Mutational analysis of a nanobody designed against a Streptomyces DUF4873 protein

The target was a DUF4873 domain-containing protein from Streptomyces, and the sequence used may represent only one domain of it.

Target sequence: MTTYDGPATVTAGGTEYEVTARLTSTSTEWYGSLDVPDGEAAWAIFNTDDHTLRIGDREASFVAQGAGTDMDIQGSGRPPFGS

The binding site comprised target residues W43, F46 and N47 in helical structure, V63, A64, D72, Q74 and G75 in strands, and T28, E29, D49 and Q65 to G68 in loops. The binder was a nanobody (VHH) of 115 residues, numbered sequentially along the chain and not by an antibody convention.

Starting design: EVQLVESGGGLVQAGESLRLSCAASGSISPKYVIGWYRQPPGKQREGVAAIDSDDIIQYAESVKGRFAISKANAKNTVYLQMNSLRPEDTAVYYCKVAQRISIYWGQGTQVTVSS

Computed backbone of the complex, before any changes:
């Protein structure tokens, strides 16, 4: 079980958004929450079906599970953090 | 799995109201977001309103003050109350649910607003 708490970049609809991520990774999944800078950014992320989260040089897809600036997410595939 | 059925669409005159319903069936997660999207004729689908499992609500700027999203948890149903309708609100309206790693879409309901 690995965690990440720090800056991340969301790409949604071809636009990048700087967020703060609080993430957990297990052997089978990764998930957590994003602190999104404002409601306009949160709406833009929600309004797009394809999202990626980048931490350093690693990217992964996720599903947004919230509509607000404290946005829960469920990751797809390998996490963009940890080893 | 989740299945979504939209209803309540129709033909109305500008200034009138409609209420759309999105009935969800299947396995509903404790964490989710449900939203309404619309596709105007010849245009891309765009977001209209969203409500999440914590009752946080968001609206597209073009519908604020006119549309209201709500949910009835006992019925697994989300509503979109559309007031002061305009011809530019004409579109197929879709319900979307995002939960866990999955996104589910309804088949859509037509809303036509004549001038």
């Amino acid at each position: 079980m690995t965690t990440y708490d720090g800056p991340a970049t969301v790409t949604a609809g071809g636009t990048e958004y700087e967020v703060t991520a609080r993430l957990t990774s297990t052997s089978t999944e990764w998930y957590g929450s994003l602190d999104v800078p404002d409601g306009e950014a949160a709406w833009a992320i929600f309004n797009t079906d394809d999202h990626t989260l980048r931490i350093g040089d690693r990217e992964a897809s996720f599903v947004a599970q919230g509509a607000g600036t404290d946005m829960d997410i469920q990751g797809s595939g390998r996490p963009p953090f940890g080893s | 799995e989740v299945q979504l059925v939209e209803s309540g669409g129709g033909l109305v005159q500008a200034g009138e109201s409609l209420r759309l319903s999105c009935a969800a069936s299947g396995s509903i997660s404790p964490k989710y977001v449900i939203g309404w999207y619309r596709q105007p004729p010849g245009k891309q689908r765009e977001g209209v309103a969203a409500i999440d499992s914590d009752d946080i609500i968001q609206y597209a700027e073009s519908v604020k003050g006119r549309f209201a999203i709500s949910k009835a948890n006992a019925k697994n149903t989300v509503y979109l109350q559309m007031n002061s309708l305009r011809p530019e609100d004409t579109a197929v309206y879709y319900c979307k649910v995002a939960q866990r790693i999955s996104i589910y879409w309804g088949q859509g309901t037509q809303v036509t607003v004549s001038s």

All structures and binding outcomes described here were computed, and none came from an assay. Each variant was made from the best design so far, termed the working design, and compared with it.

1. In comparison to the starting design, the binder carrying Y32L and G35K showed a predicted loss of affinity. In CDR1, Y32 had only grazed target Q65, and G35 had only grazed target F46. The variant could not be placed reliably, so its contacts were unknown. A long, charged lysine may have been hard to fit where glycine lay beside an aromatic ring, although the two mutations were not separated.

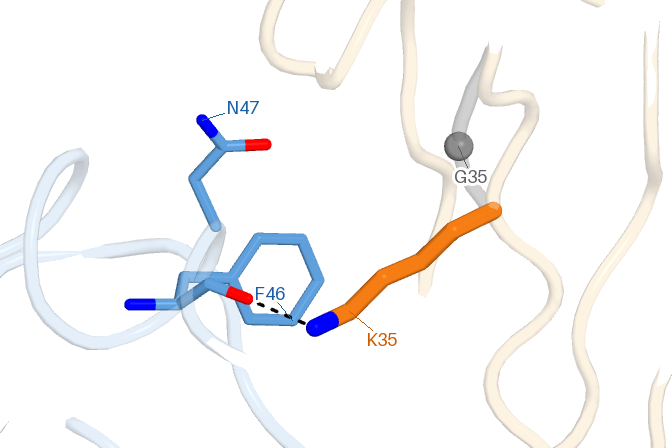
Binder mutation G35K beside target F46 and N47, with the old side chain in gray, the new one in orange and target residues in blue. In every panel, a dashed line is a polar contact in that particular model; the text follows the consensus of the predictions, so the two can differ.

2. When Y32R and D52Y were introduced, predicted binding weakened. D52, in CDR2, had formed a hydrogen bond to the backbone of target A67, and a much larger tyrosine was unlikely to reproduce that geometry. Arginine also replaced the ring at binder position 32 with a flexible, charged chain. No dependable complex emerged to show which change mattered.

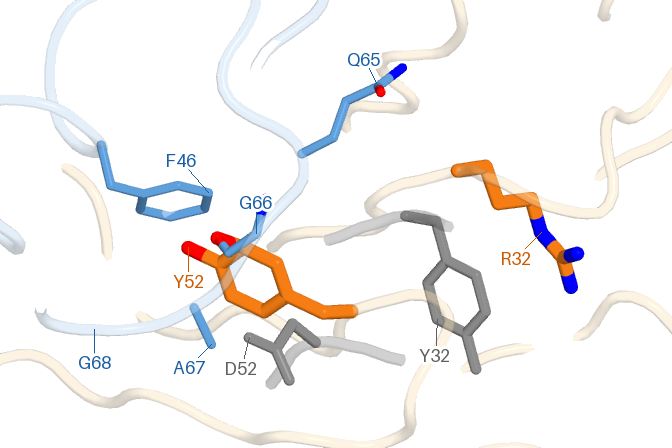
Binder mutations D52Y and Y32R, with target F46 and Q65 to G68.

3. The Y32E and D52A variant showed poorer predicted binding, and its position on the target was uncertain. The alanine side chain could not form the hydrogen bond that D52 had made to target A67. Losing that bond or the ring of Y32 could have been responsible. The starting sequence remained the working design.

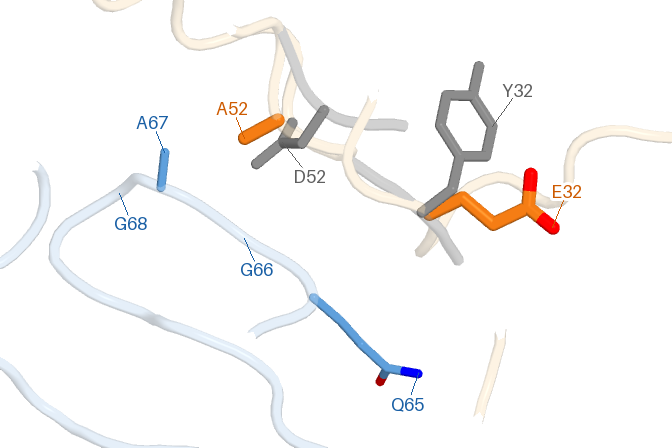
Binder mutations D52A and Y32E, with target Q65 to G68.

4. Once V33L and R100G were made, the binder was predicted to grip the target far more tightly. In CDR1, V33 had rested against target F46, Q65 and G66, and the longer leucine kept these contacts while reaching A67. Binder D52 and I56 also gained packing against target A67. In CDR3, position 100 bonded to target Q65 through its backbone, so glycine preserved that hydrogen bond. Closer packing around the target loop was a plausible source of the gain, but removal of the arginine may also have contributed. This variant became the working design.

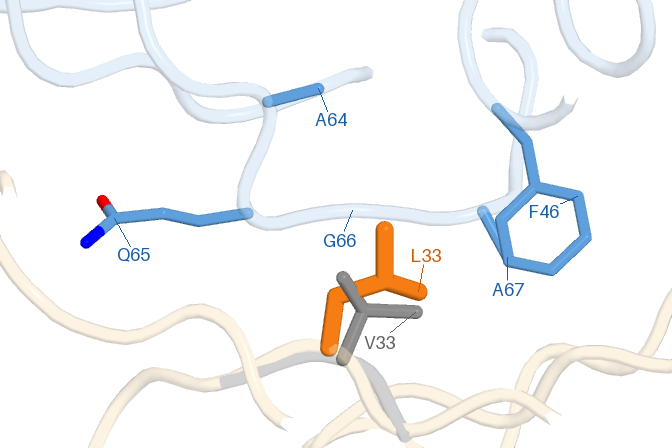
Binder mutation V33L, with target F46 and A64 to A67.

5. L33Y, G35L and Q58V together greatly weakened predicted binding. L33 had fitted against target F46 and the Q65 to A67 loop, with binder G35 at the edge of F46. In CDR2, Q58 had contacted target W43 and A67 and bonded to the A67 backbone. No reliable pose was obtained. The two larger residues may have crowded F46, while the short valine may have covered less of W43.

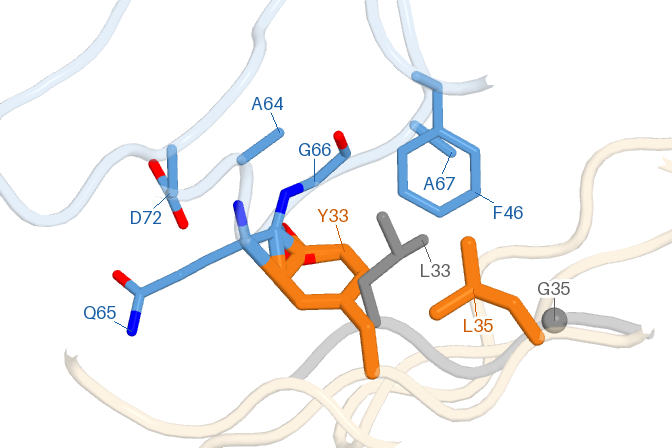
Binder mutations L33Y and G35L, with target F46, A64 to A67 and D72.

6. Relative to the working design, the binder carrying K31V, A50R and Y59S showed a large predicted loss of affinity. Valine could not maintain the salt bridge from binder K31 to target D72, and arginine put a long, charged chain where A50 had met target F46. Binder Y59 had only brushed target W43. Either of the first two changes could plausibly have been damaging, but the modelled complex was too uncertain to tell.

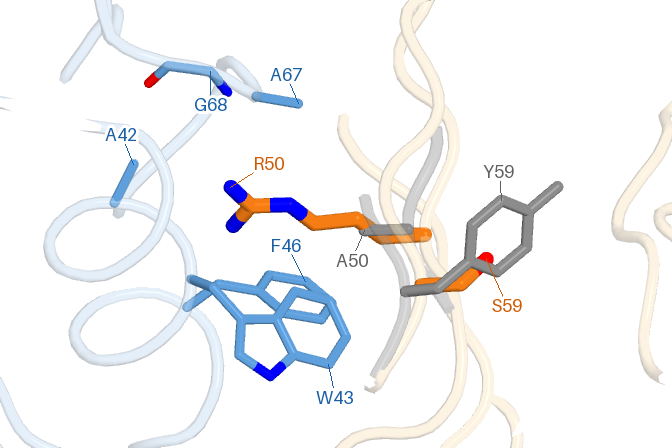
Binder mutations A50R and Y59S, with target A42, W43, F46, A67 and G68.

7. With G35A, A50G and I56P introduced, predicted binding fell sharply, and no trustworthy pose was found. The mutations added a methyl group at binder position 35 and removed the one with which A50 had contacted target F46. Proline replaced an isoleucine that had lain against target A67, and may also have distorted CDR2.

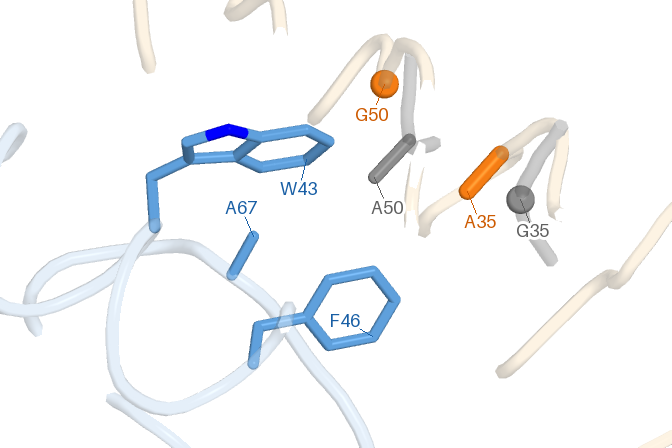
Binder mutations A50G and G35A, with target W43, F46 and A67.

8. The L33V, G35I and K96I variant showed much poorer predicted binding. It restored the shorter valine, which had not reached target A67 in the starting design, and placed a branched side chain near target F46. It also removed the salt bridge between K96, in CDR3, and target D49. Without a credible complex, the loss could not be assigned to any one of these changes.

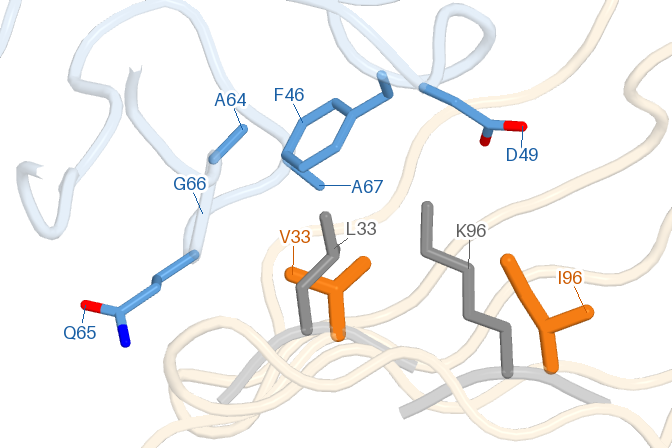
Binder mutations L33V and K96I, with target F46, D49 and A64 to A67.

9. Once Y32W, I56L and K96A were made, the modelled grip on the target was far looser. Tryptophan enlarged a residue that had scarcely met target Q65, leucine altered the branching of one that had contacted target A67, and alanine could not pair with target D49. The variant had no well-defined pose, and the earlier contacts did not single out a cause.

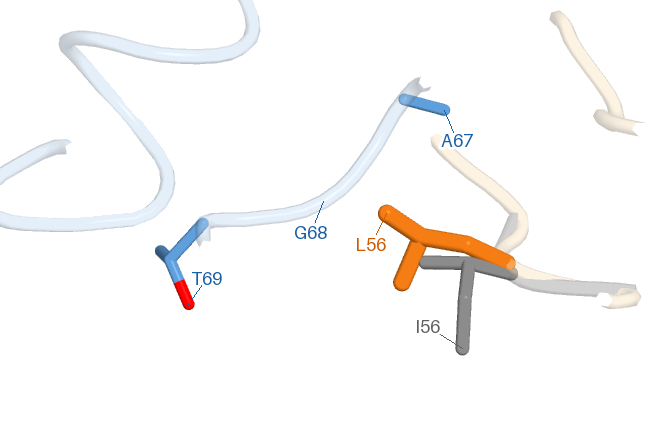
Binder mutation I56L laid onto the working design's pose, with target A67, G68 and T69.

10. A50W, A98F and G100Q severely weakened predicted binding and left the pose unresolved. All three enlarged small binder residues. A50 had sat against target F46, A98 had lightly touched target V63 and A64, and the backbone of G100 had bonded to target Q65. The new aromatic rings may have required more room than this close approach allowed.

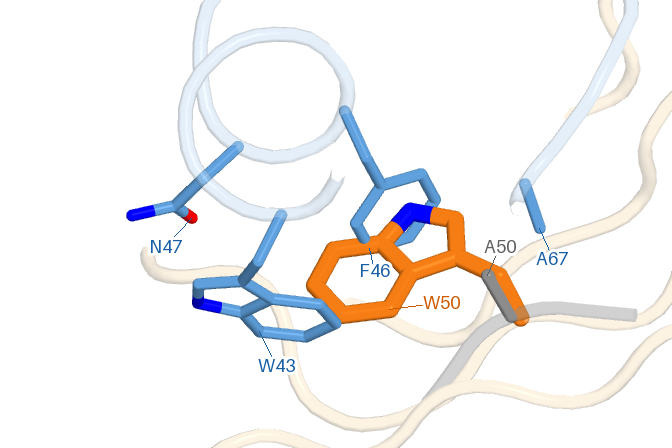
Binder mutation A50W laid onto the working design's pose, with target W43, F46, N47 and A67.

11. Compared with the working design, the binder carrying L33Y and A50L showed a steep drop in predicted affinity. Both original residues had contacted target F46, and both replacements were larger. No reliable placement was found, but overfilling of the space around that ring was a reasonable inference. Smaller and larger residues at binder position 50 had now both appeared in weaker variants, always alongside other mutations.

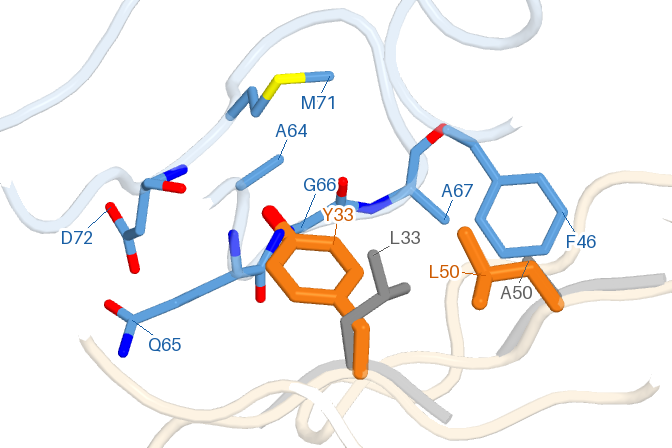
Binder mutations L33Y and A50L laid onto the working design's pose, with target F46, A64 to A67, M71 and D72.

12. When L33H and G100Y were introduced, predicted binding became much weaker. Histidine presented a flat, polar ring where leucine had fitted against target F46 and the Q65 to A67 loop. Tyrosine could in principle have kept the backbone bond to target Q65, as arginine had, so its effect was harder to judge. The complex was too poorly defined to settle this.

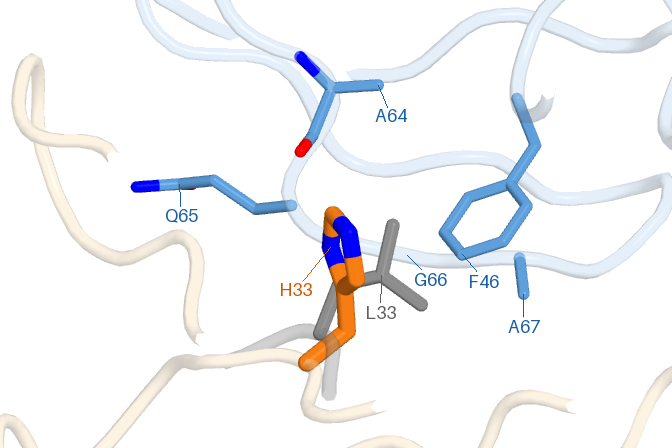
Binder mutation L33H, with target F46 and A64 to A67.

13. The Y32M and L33T variant showed far poorer predicted binding, with no dependable pose. Threonine was shorter and more polar than leucine and probably covered target Q65 to A67 less well. Methionine removed the ring at binder position 32, although the faint contact of that ring with target Q65 did little to explain the result.

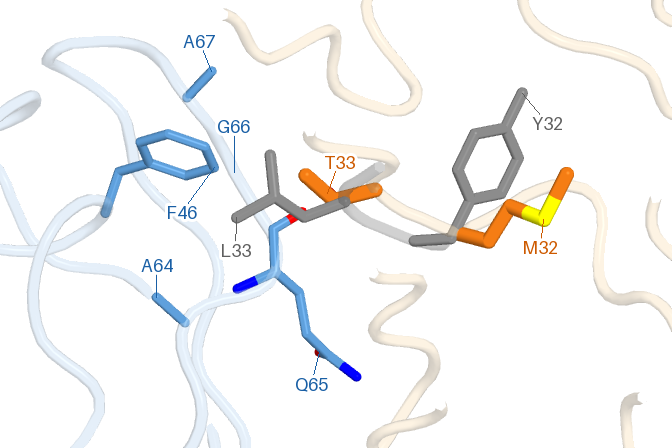
Binder mutations L33T and Y32M laid onto the working design's pose, with target F46 and A64 to A67.

14. Once L33I, D52N and I101N were made, the binder was expected to hold the target much more loosely. Isoleucine moved the branch point of binder residue 33 closer to the backbone. Asparagine removed the charge of D52, which had contacted target G66 and bonded to A67, and a polar side chain replaced I101, in CDR3, against target Q74. The pose was uncertain, but the result suggested that even conservative changes might disturb the fit along the target loop.

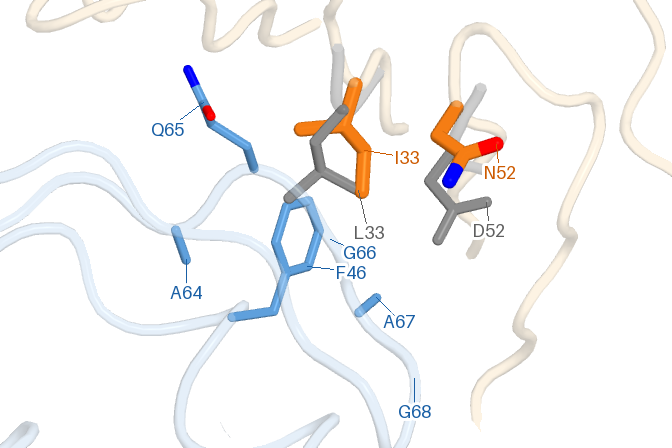
Binder mutations L33I and D52N, with target F46 and A64 to G68.

15. D54Y, Q58I and I101R strengthened predicted binding. I58 gave up the glutamine's hydrogen bond to target A67 but extended its packing from W43 and A67 to A42 and F46, consistent with a nonpolar side chain suiting this aromatic patch. Binder L33 meanwhile lost contact with target F46. R101 kept the contact with target Q74 and added a hydrogen bond to the backbone of target T28. In CDR2, D54 had made no steady contact, and Y54 only grazed target D72. Positions 58 and 101 therefore offered the likelier explanations, though neither was tested alone. This variant became the working design.

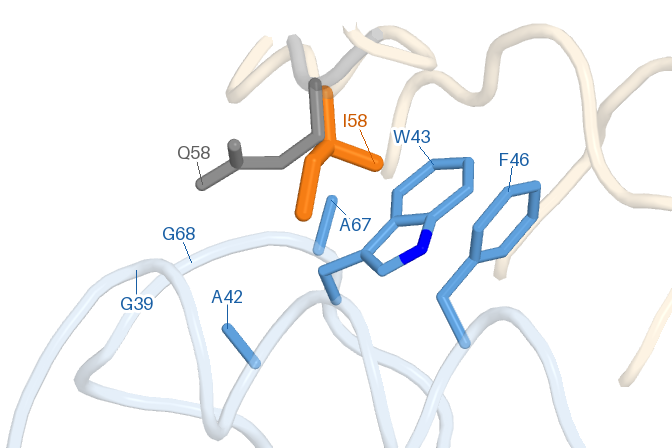
Binder mutation Q58I, with target G39, A42, W43, F46, A67 and G68.

16. In comparison to the working design, the binder carrying Y32F, I34V and K96S showed a predicted gain in affinity. F32 kept an aromatic ring and the same marginal contact with target Q65, while binder position 34 made no steady contact before or after. S96 lost the salt bridge to target D49, but binder framework residue R45 formed one in its place, indicating that K96 was dispensable here. Binder I58 no longer reached target A42. These contacts did not clearly account for the gain. All three mutations were carried forward into the working design.

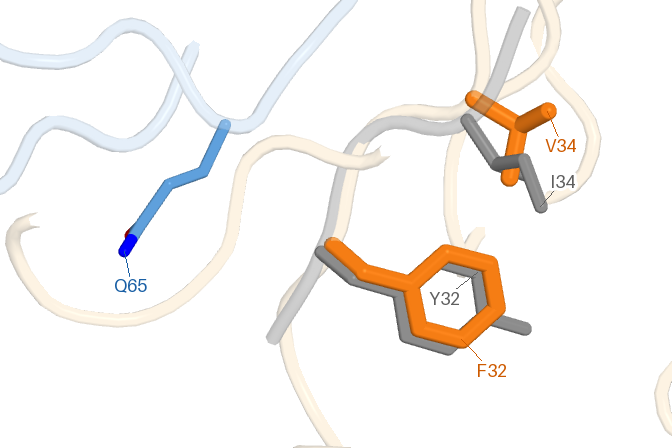
Binder mutations Y32F and I34V, with target Q65.

17. With L33Y, I56L and I103L introduced, predicted binding weakened greatly, and the binder could not be positioned reliably. L33 had lain along target Q65 to A67, I56 had contacted target A67, and I103, in CDR3, had only skimmed target V63. Both L33Y and I56L had appeared in earlier weakened variants, suggesting sensitivity to side-chain shape around A67, but neither was isolated.

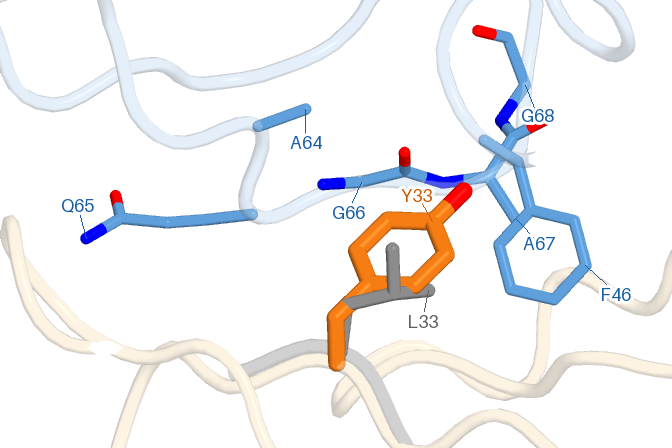
Binder mutation L33Y laid onto the working design's pose, with target F46 and A64 to G68.

Variant 16 was the best design overall, with a confidently modelled interface and far stronger predicted binding than the starting design. It carried Y32F, V33L, I34V, D54Y, Q58I, K96S, R100G and I101R.

Final design: EVQLVESGGGLVQAGESLRLSCAASGSISPKFLVGWYRQPPGKQREGVAAIDSYDIIIYAESVKGRFAISKANAKNTVYLQMNSLRPEDTAVYYCSVAQGRSIYWGQGTQVTVSS

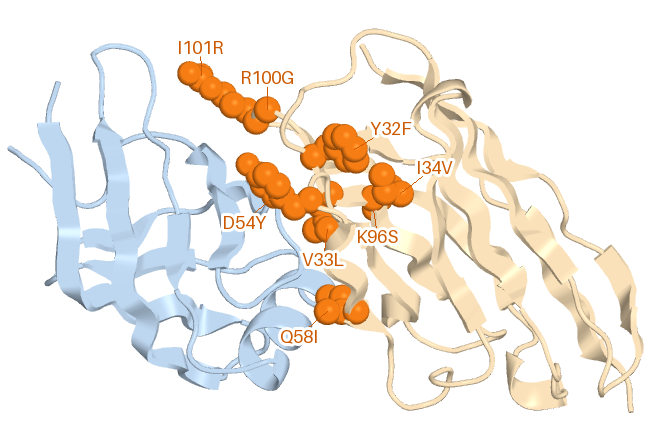
The whole final complex, with the target in pale blue, the binder in pale orange and side chains that differ from the start as orange spheres.

The predictions favored a close fit to two neighboring target surfaces. Along the Q65 to A67 loop, the preferred binder had leucine at 33, isoleucine at 56, an aspartate at 52 bonded to the A67 backbone, and a glycine at 100 whose own backbone bonded to Q65. Against target W43 and F46, it had nonpolar isoleucine at 58 and small alanines at 50 and 60, while framework Y37 contacted F46 and bonded to its backbone. Binder G47 added a backbone hydrogen bond to target N47. Around this core, the predictions favored positively charged binder residues, with K31 pairing with target D72, R45 pairing with target D49, and R101 reaching target T28 and Q74.

The changes to avoid, on these predictions, were added bulk near target F46 at binder positions 35 and 50, replacement of L33, D52 or I56, and residues other than phenylalanine or tyrosine at binder position 32. Because every variant combined mutations, these preferences were inferred from recurring patterns and were not established for single residues.